Client: The target is a DUF3077 domain-containing protein from Pseudomonas.

Target sequence: MQMFVVAPDINPEAIAIQTYETFSSVSILLLDLADSLEDTPRHLAMAIYQLSEMGLLLAEKALDSEHAVAMNG

Starting binder: SAERVRELLKAPEELIEIVVRLLEGNGEDLLDRLEEAYEALLEILENAPPEEISEEEKKEQIESLRKFWEEQMKKLKDEERKKKRRKS

Structure prediction before any mutation:
Amino acid sequence: MQMFVVAPDINPEAIAIQTYETFSSVSILLLDLADSLEDTPRHLAMAIYQLSEMGLLLAEKALDSEHAVAMNG
Amino acid sequence: SAERVRELLKAPEELIEIVVRLLEGNGEDLLDRLEEAYEALLEILENAPPEEISEEEKKEQIESLRKFWEEQMKKLKDEERKKKRRKS
């Protein structure tokens, strides 16, 4: 039996906001981490950071699409 | 919609796992894992519907992502070469 208190994050807008915030947190963490690293680990951290920035763009686009539907509805 | 956003949520979890492995010093095959994350994000971008991103912007973002990937892989290869030179 599932507890109904688990359902609030199924909302598409709430999920989009969570995804956006998660990518944003990852990007901030990785930028700070890369600044403290050198050589191969630094380049790996920068690569992860750049992927996170792409994910942030995709999450932002999804969130904007959800907001446009909600405003017109 | 919700399924697309939930699919995107998996990507940051994958990236966090790669960071953890980097910090633990479990760095073998990190490039392979990073390539898998890159391919997953590229697929999500390619499959993004036009109401989320125009085909023109999608093409621009795909080119940007591929250029970034090539540049990062070149940097990692150059760093390996520099390490070998310094030993001699």

Consultant: Every structure and every gain, loss or tie discussed here is computed, not measured.

Client: The first round makes Phe68Trp and Glu79Gln in the binder's third helix. Phe68 rests on target Gln50, and Glu79 lies by target His43 and Asp39. What happens?

Consultant: The modelled interface deteriorates, so the starting design remains the incumbent, our best so far. Trp68 adds target Ala47, while Gln79 only grazes target Thr40 and His43. Removing the like-charge pairing with Asp39 looks favorable, so the contacts leave this loss unexplained.

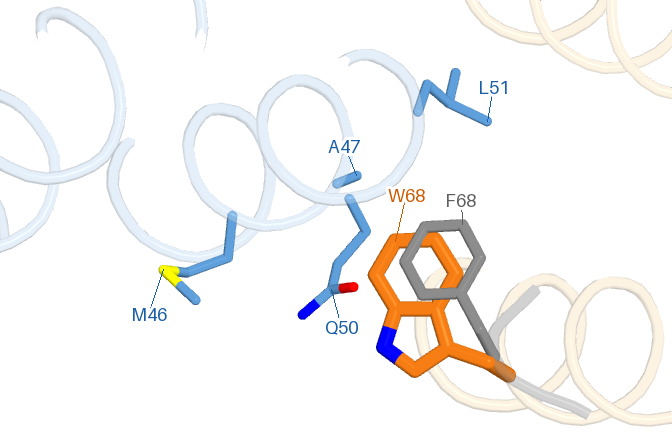
Phe68Trp near target Ala47 and Gln50, with the old side chain gray, the new one orange and target residues blue. Here and below, any dashes link polar atoms that lie close in one sampled model; the discussion ignores those that don't recur across predictions.

Client: What about Pro12Ala in helix 1, where the proline sits against target Thr22 and Phe23?

Consultant: Predicted affinity is higher, making this the incumbent. Ala12 keeps both partners, binder Ile16 gains Thr22, and binder Ala11 eases off Phe23. Alanine probably suits the helix better, since proline cannot donate a backbone hydrogen bond.

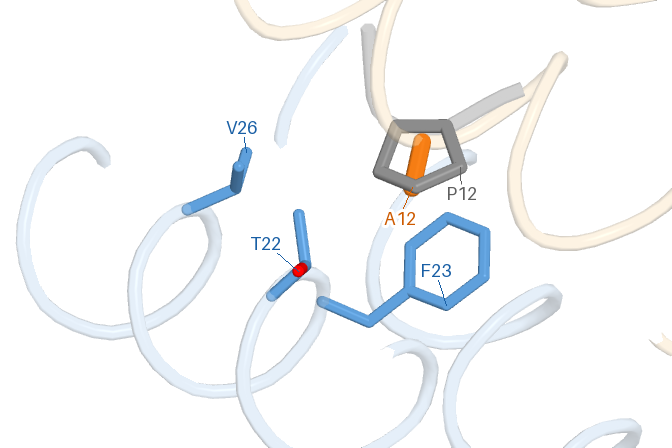
Pro12Ala beside target Thr22, Phe23 and Val26.

Client: Next come Leu34Glu in helix 2 and Glu52Leu in a loop. Leu34 meets target Ala47, Ile48 and Leu51; Glu52 meets target Lys61 and Ala62.

Consultant: The pair comes out far behind in the prediction, with no reliable binding arrangement. Burying a charge against that nonpolar patch is a plausible cause, though the loop substitution may contribute.

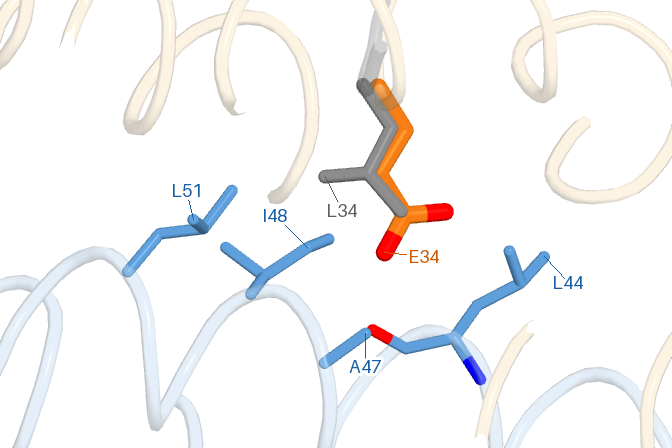
Leu34Glu with target Ala47, Ile48 and Leu51.

Client: And Ala12Leu with Ile16Asn? Ala12 touches target Thr22 and Phe23, and Ile16 touches target Thr22 and Val26.

Consultant: The modelled interaction gets weaker. Leu12 reaches Val26, but Asn16 has no stable partner and binder Leu15 loses Phe23. Crowding at position 12 or lost nonpolar packing at 16 could be responsible.

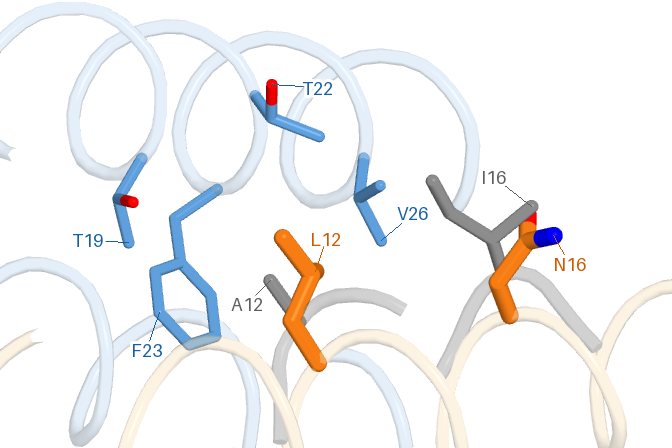
Ala12Leu and Ile16Asn facing target Thr22, Phe23 and Val26.

Client: How do Leu15Gln and Glu79Tyr fare? Leu15, in helix 1, nestles among target Phe23, Ile48, Leu51 and Ser52, while Glu79 is near target Asp39.

Consultant: Predicted affinity is much lower, and the binder cannot be placed with confidence. I suspect polar glutamine fits poorly in that largely hydrophobic site, but its effect is not separated from the tyrosine's.

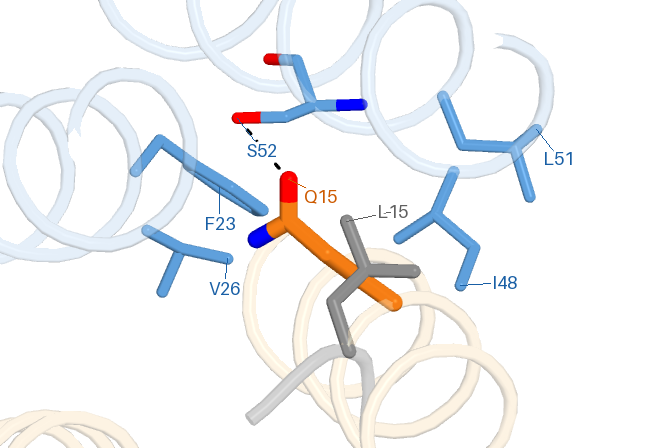
Leu15Gln among target Phe23, Ile48, Leu51 and Ser52.

Client: This round pairs Arg6Leu in helix 1 with Leu41Ala in helix 2. The old residues contact target Ile15 and Leu51, respectively.

Consultant: Together they are predicted to be very harmful, leaving no trustworthy model of the complex. Alanine might open a cavity beside Leu51, although losing the arginine could also matter.

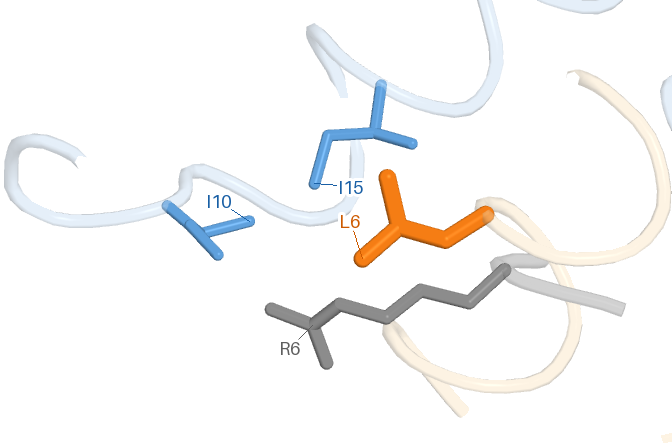
Arg6Leu near target Ile10 and Ile15.

Client: What of Val5Leu and Phe68Gln? Val5, early in helix 1, leans on target Ile15 and Ala16, and Phe68 on target Ala47 and Gln50.

Consultant: Predicted affinity is about the same, so the incumbent stays. Leu5 adds target Pro12 and Ala62, and Gln68 keeps only Gln50. Binder Trp69 gains target Leu51, while binder Ala2 loses target Pro12. These shifts may cancel.

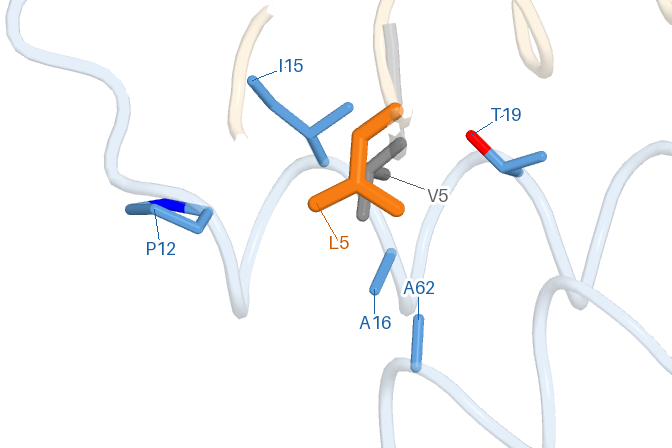
Val5Leu with target Pro12, Ile15, Ala16 and Ala62.

Client: And Gln72Asn alone, in helix 3, where the glutamine just brushes target His43?

Consultant: It is predicted to be harmless, but is not kept. Asn72 skims target His43 and Ala47, and binder Leu30 picks up target Leu44. Shortening such a lightly engaged side chain probably costs little.

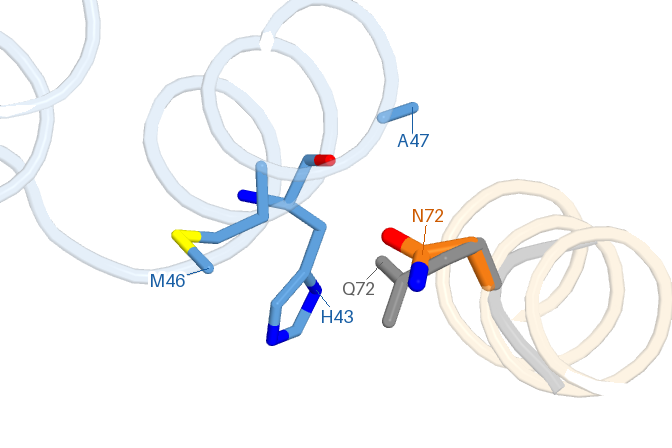
Gln72Asn beside target His43, Met46 and Ala47.

Client: Lys83Glu reverses a charge further along that helix, where the lysine grazes target Thr40. What follows?

Consultant: The modelled interaction holds steady, and the incumbent stands. Glu83 touches Thr40 just as lightly, and binder Arg6 loses target Ile15. Charge seems unimportant at this fringe position.

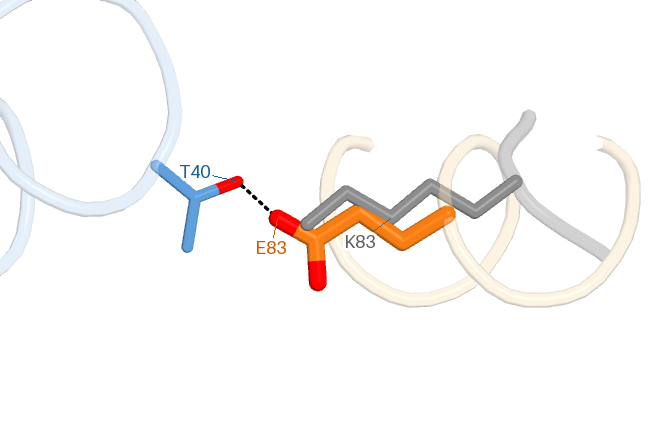
Lys83Glu next to target Thr40.

Client: Now take Ala11Val and Leu76Thr. Ala11, in helix 1, hardly reaches target Phe23; Leu76, in helix 3, lies against target His43 and Leu44.

Consultant: The prediction is a tie, and neither is retained. Val11 settles onto Phe23, while Thr76 only skims target Thr40, His43 and Leu44. New packing, also from binder Leu8, Leu30 and Leu41, may offset the missing leucine.

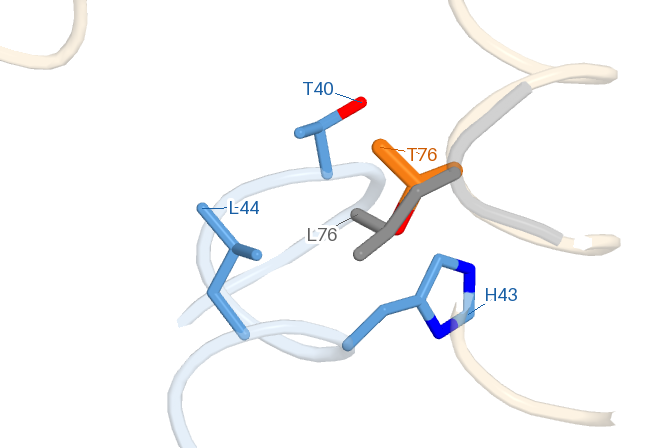
Leu76Thr facing target Thr40, His43 and Leu44.

Client: Suppose that leucine changes by Leu76Val instead, alongside Leu31Val, at a binder position with no lasting target contact?

Consultant: Predicted affinity hardly moves, so both leucines stay. Val76 contacts target Thr40 and Leu44, the latter also brushed by Val31 and met by binder Leu30. Position 76 appears to tolerate smaller side chains.

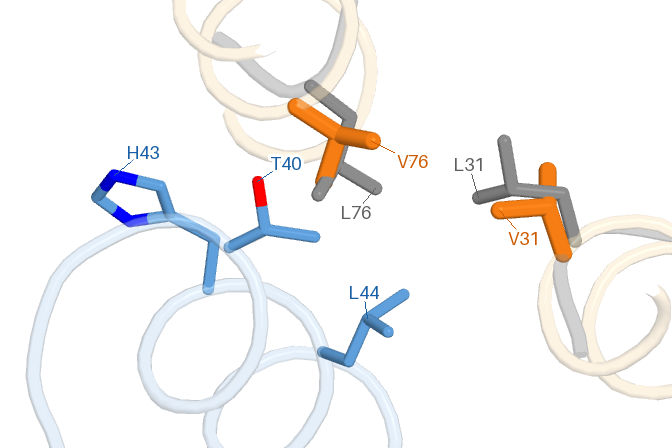
Leu76Val and Leu31Val with target Thr40, His43 and Leu44.

Client: What about Val19Tyr with Phe68Asn? Val19, in helix 1, touches target Leu30 and Ile48; Phe68 still touches target Ala47 and Gln50.

Consultant: The modelled interface improves, and both enter the incumbent. Tyr19 spreads over target Leu29, Leu30 and Leu33. Asn68 keeps Gln50 and binder Trp69 gains target Leu51, though binder Ala2 and Arg6 lose their contacts. Either aromatic's new packing could explain the gain, so neither substitution gets sole credit.

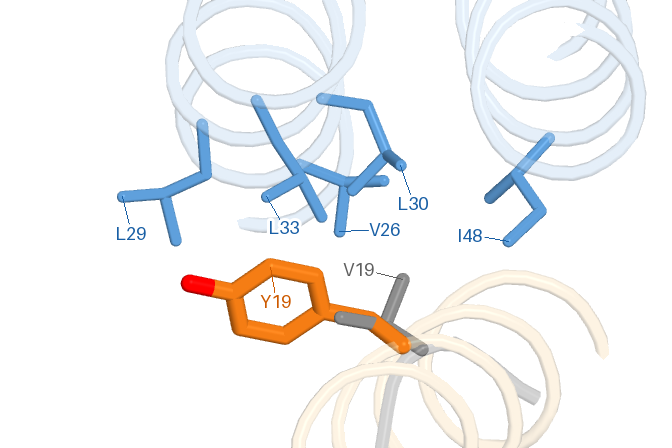
Val19Tyr among target Leu29, Leu30, Leu33 and Ile48.

Client: Gln72Asn returns with Glu79Ser. Gln72 now rests on target Ala47, and Glu79 on target His43 and the like-charged Asp39.

Consultant: They come out level in the prediction and are set aside. Asn72 keeps Ala47 and hydrogen-bonds to target Gln50, while Ser79 hydrogen-bonds to target Thr40. Such bonds may merely replace ones made with water.

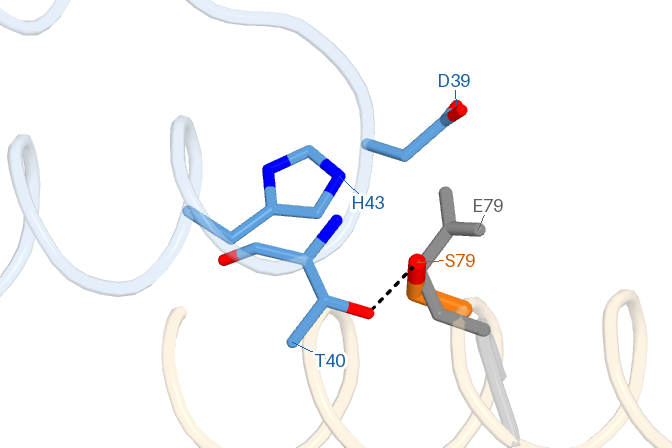
Glu79Ser near target Asp39, Thr40 and His43.

Client: How does Ile53Trp do? This loop isoleucine makes only glancing contact with target Lys61.

Consultant: It is predicted to be harmful. Trp53 covers target Leu57, Leu58 and Lys61, but binder Gln61 loses Leu57. The bulky ring may disrupt packing that was already useful.

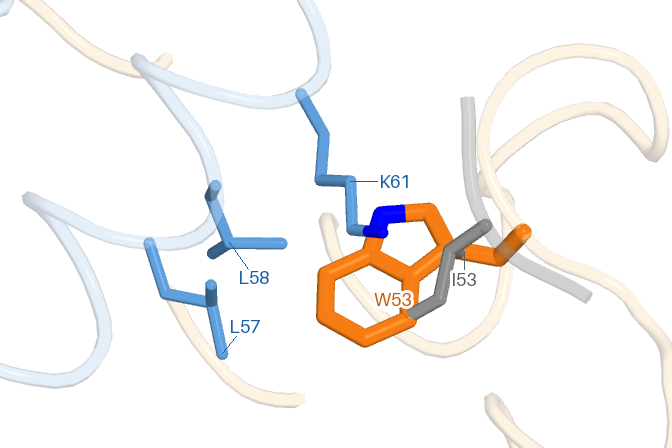
Ile53Trp beside target Leu57, Leu58 and Lys61.

Client: Next are Leu9Lys and Tyr19Thr, both in helix 1. Leu9 sits on target Thr19, and binder Tyr19 on target Leu29, Leu30 and Leu33.

Consultant: This design comes out ahead in the prediction and becomes the incumbent. Lys9 just grazes target Ile15 and Thr19, while the binder's new Thr19 keeps only Leu30. The reduced contacts do not explain the gain, but the tyrosine ring is apparently dispensable.

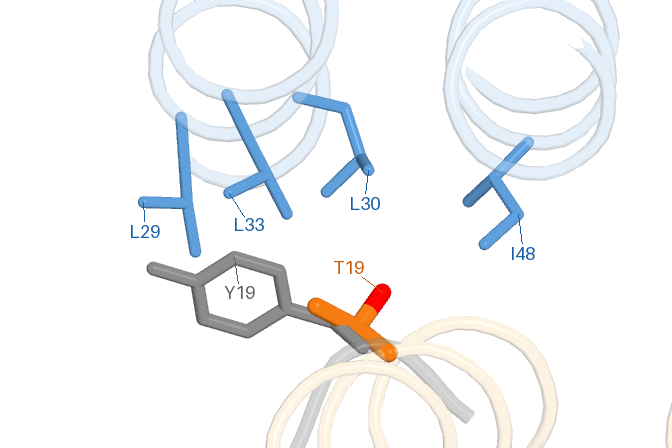
Tyr19Thr with target Leu29, Leu30 and Leu33.

Client: And Leu34Trp with Glu57Leu? Leu34 fits against target Ala47, Ile48 and Leu51, and Glu57, in helix 3, forms a salt bridge with target Lys61.

Consultant: The modelled interface deteriorates sharply, and no dependable placement emerges. Tryptophan may be too large for this site, and leucine cannot form the salt bridge; either could contribute.

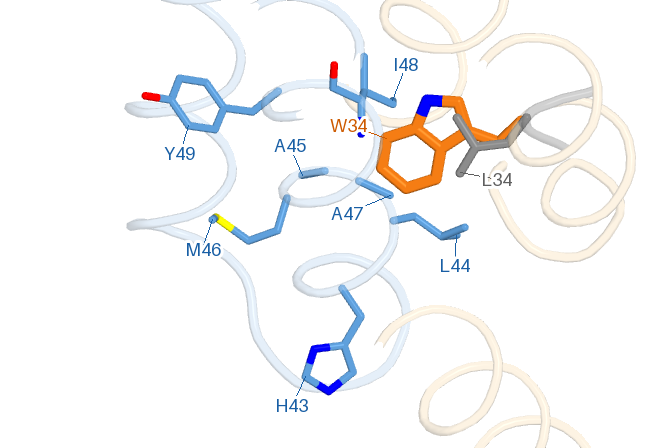
Leu34Trp, laid onto the earlier design's pose, near target Leu44, Ala47 and Ile48.

Client: Another round changes that bridging residue by Glu57Gln and adds Leu22Trp. Leu22, in helix 1, contacts target Pro41, Leu44 and Ala45.

Consultant: Predicted affinity is lower. Trp22 adds target Leu30, Leu37 and Ile48, but Gln57 loses the bridge. Among other shifts, binder Leu34 leaves target Leu51 and binder Asn68 leaves target Gln50. Disturbed packing or the lost charge pair may outweigh the additions.

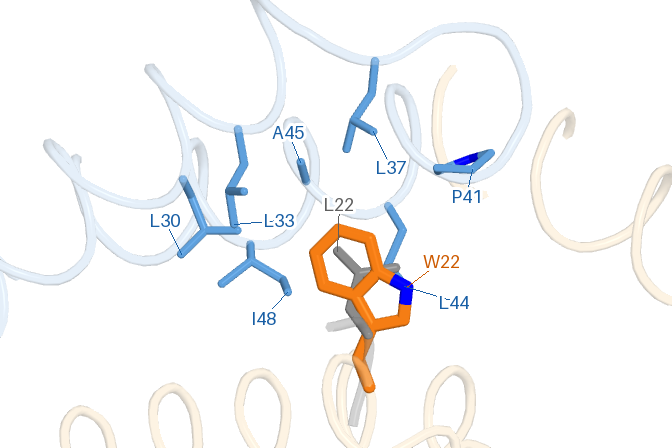
Leu22Trp among target Leu30, Leu37, Pro41, Leu44 and Ala45.

Client: What if Leu22Asp replaces that same leucine, together with Gln72Val, where the glutamine touches target Ala47?

Consultant: The modelled interaction gets much weaker. Asp22 holds only target Leu44, whereas Val72 preserves the Ala47 contact. A short, charged side chain in a nonpolar patch is the likelier cause, though it is not isolated.

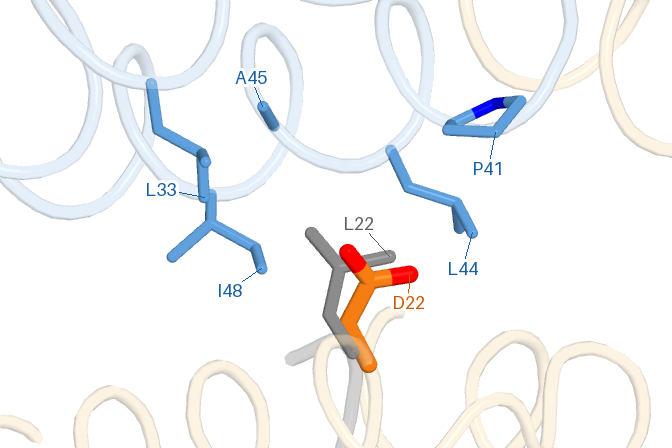
Leu22Asp facing target Pro41, Leu44 and Ala45.

Client: And Met73Leu in helix 3, where the methionine scarcely reaches target Ala47?

Consultant: Predicted affinity is essentially unchanged, so the incumbent stays. Leu73 has no persistent target contact, and binder Leu34 and Trp69 lose target Leu51. Position 73 probably contributes little directly.

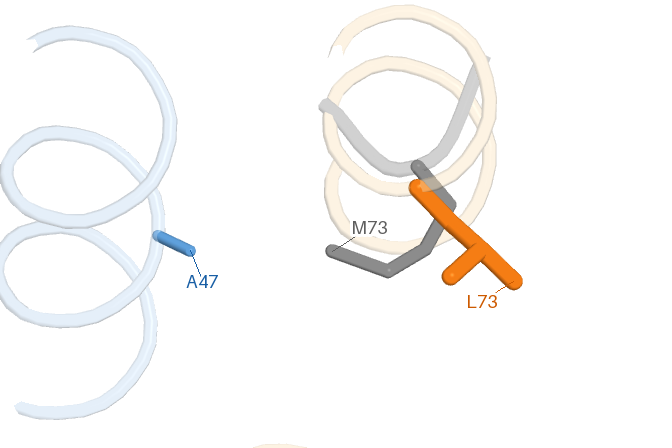
Met73Leu near target Ala47.

Client: Which design is best overall?

Consultant: The one carrying Leu9Lys, Pro12Ala, Val19Thr and Phe68Asn. It comes out far ahead of the start in the prediction, with a confidently modelled interface.

Final binder: SAERVRELKKAAEELIEITVRLLEGNGEDLLDRLEEAYEALLEILENAPPEEISEEEKKEQIESLRKNWEEQMKKLKDEERKKKRRKS

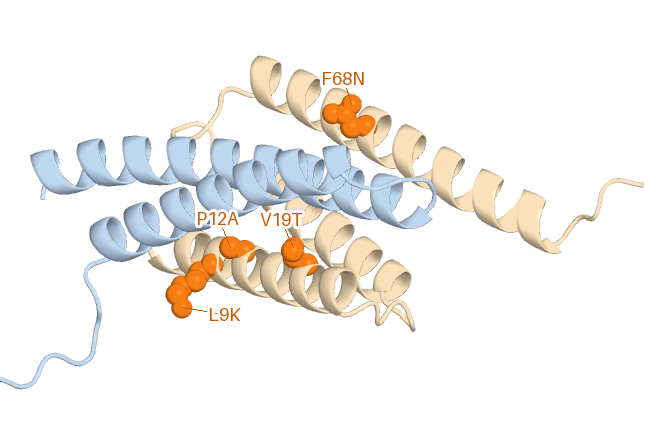
The whole final complex, with the target pale blue, the binder pale orange and side chains that differ from the start as orange spheres.

Client: So what does this target want from a binder?

Consultant: The predictions favor medium-sized hydrophobic side chains against its nonpolar helical surface. Binder Leu15, Leu22, Leu34 and Leu41 cover the patch around target Phe23, Leu44, Ile48 and Leu51. Binder Ile16 meets target Val26, and binder Leu8, Ile44 and Leu45 gather on target Leu58.

Elsewhere on the binder, they favor alanine over proline at 12, the only gain traced to a single substitution, and probably glutamate at 57 to pair with target Lys61. The best model has lysine at 9, threonine at 19 and a small polar residue at 68, with neighboring Trp69 on target Leu51. Binder positions 72, 73, 76 and 83 tolerate some variation.

The predictions argue against polar or charged residues at 15, 16, 22 and 34, a shortened side chain at 41, and tryptophan at 22, 34, 53 or 68, although only the warning at 53 rests on a lone substitution. Preserving the hydrophobic fit appears to matter more than adding bulk or peripheral hydrogen bonds.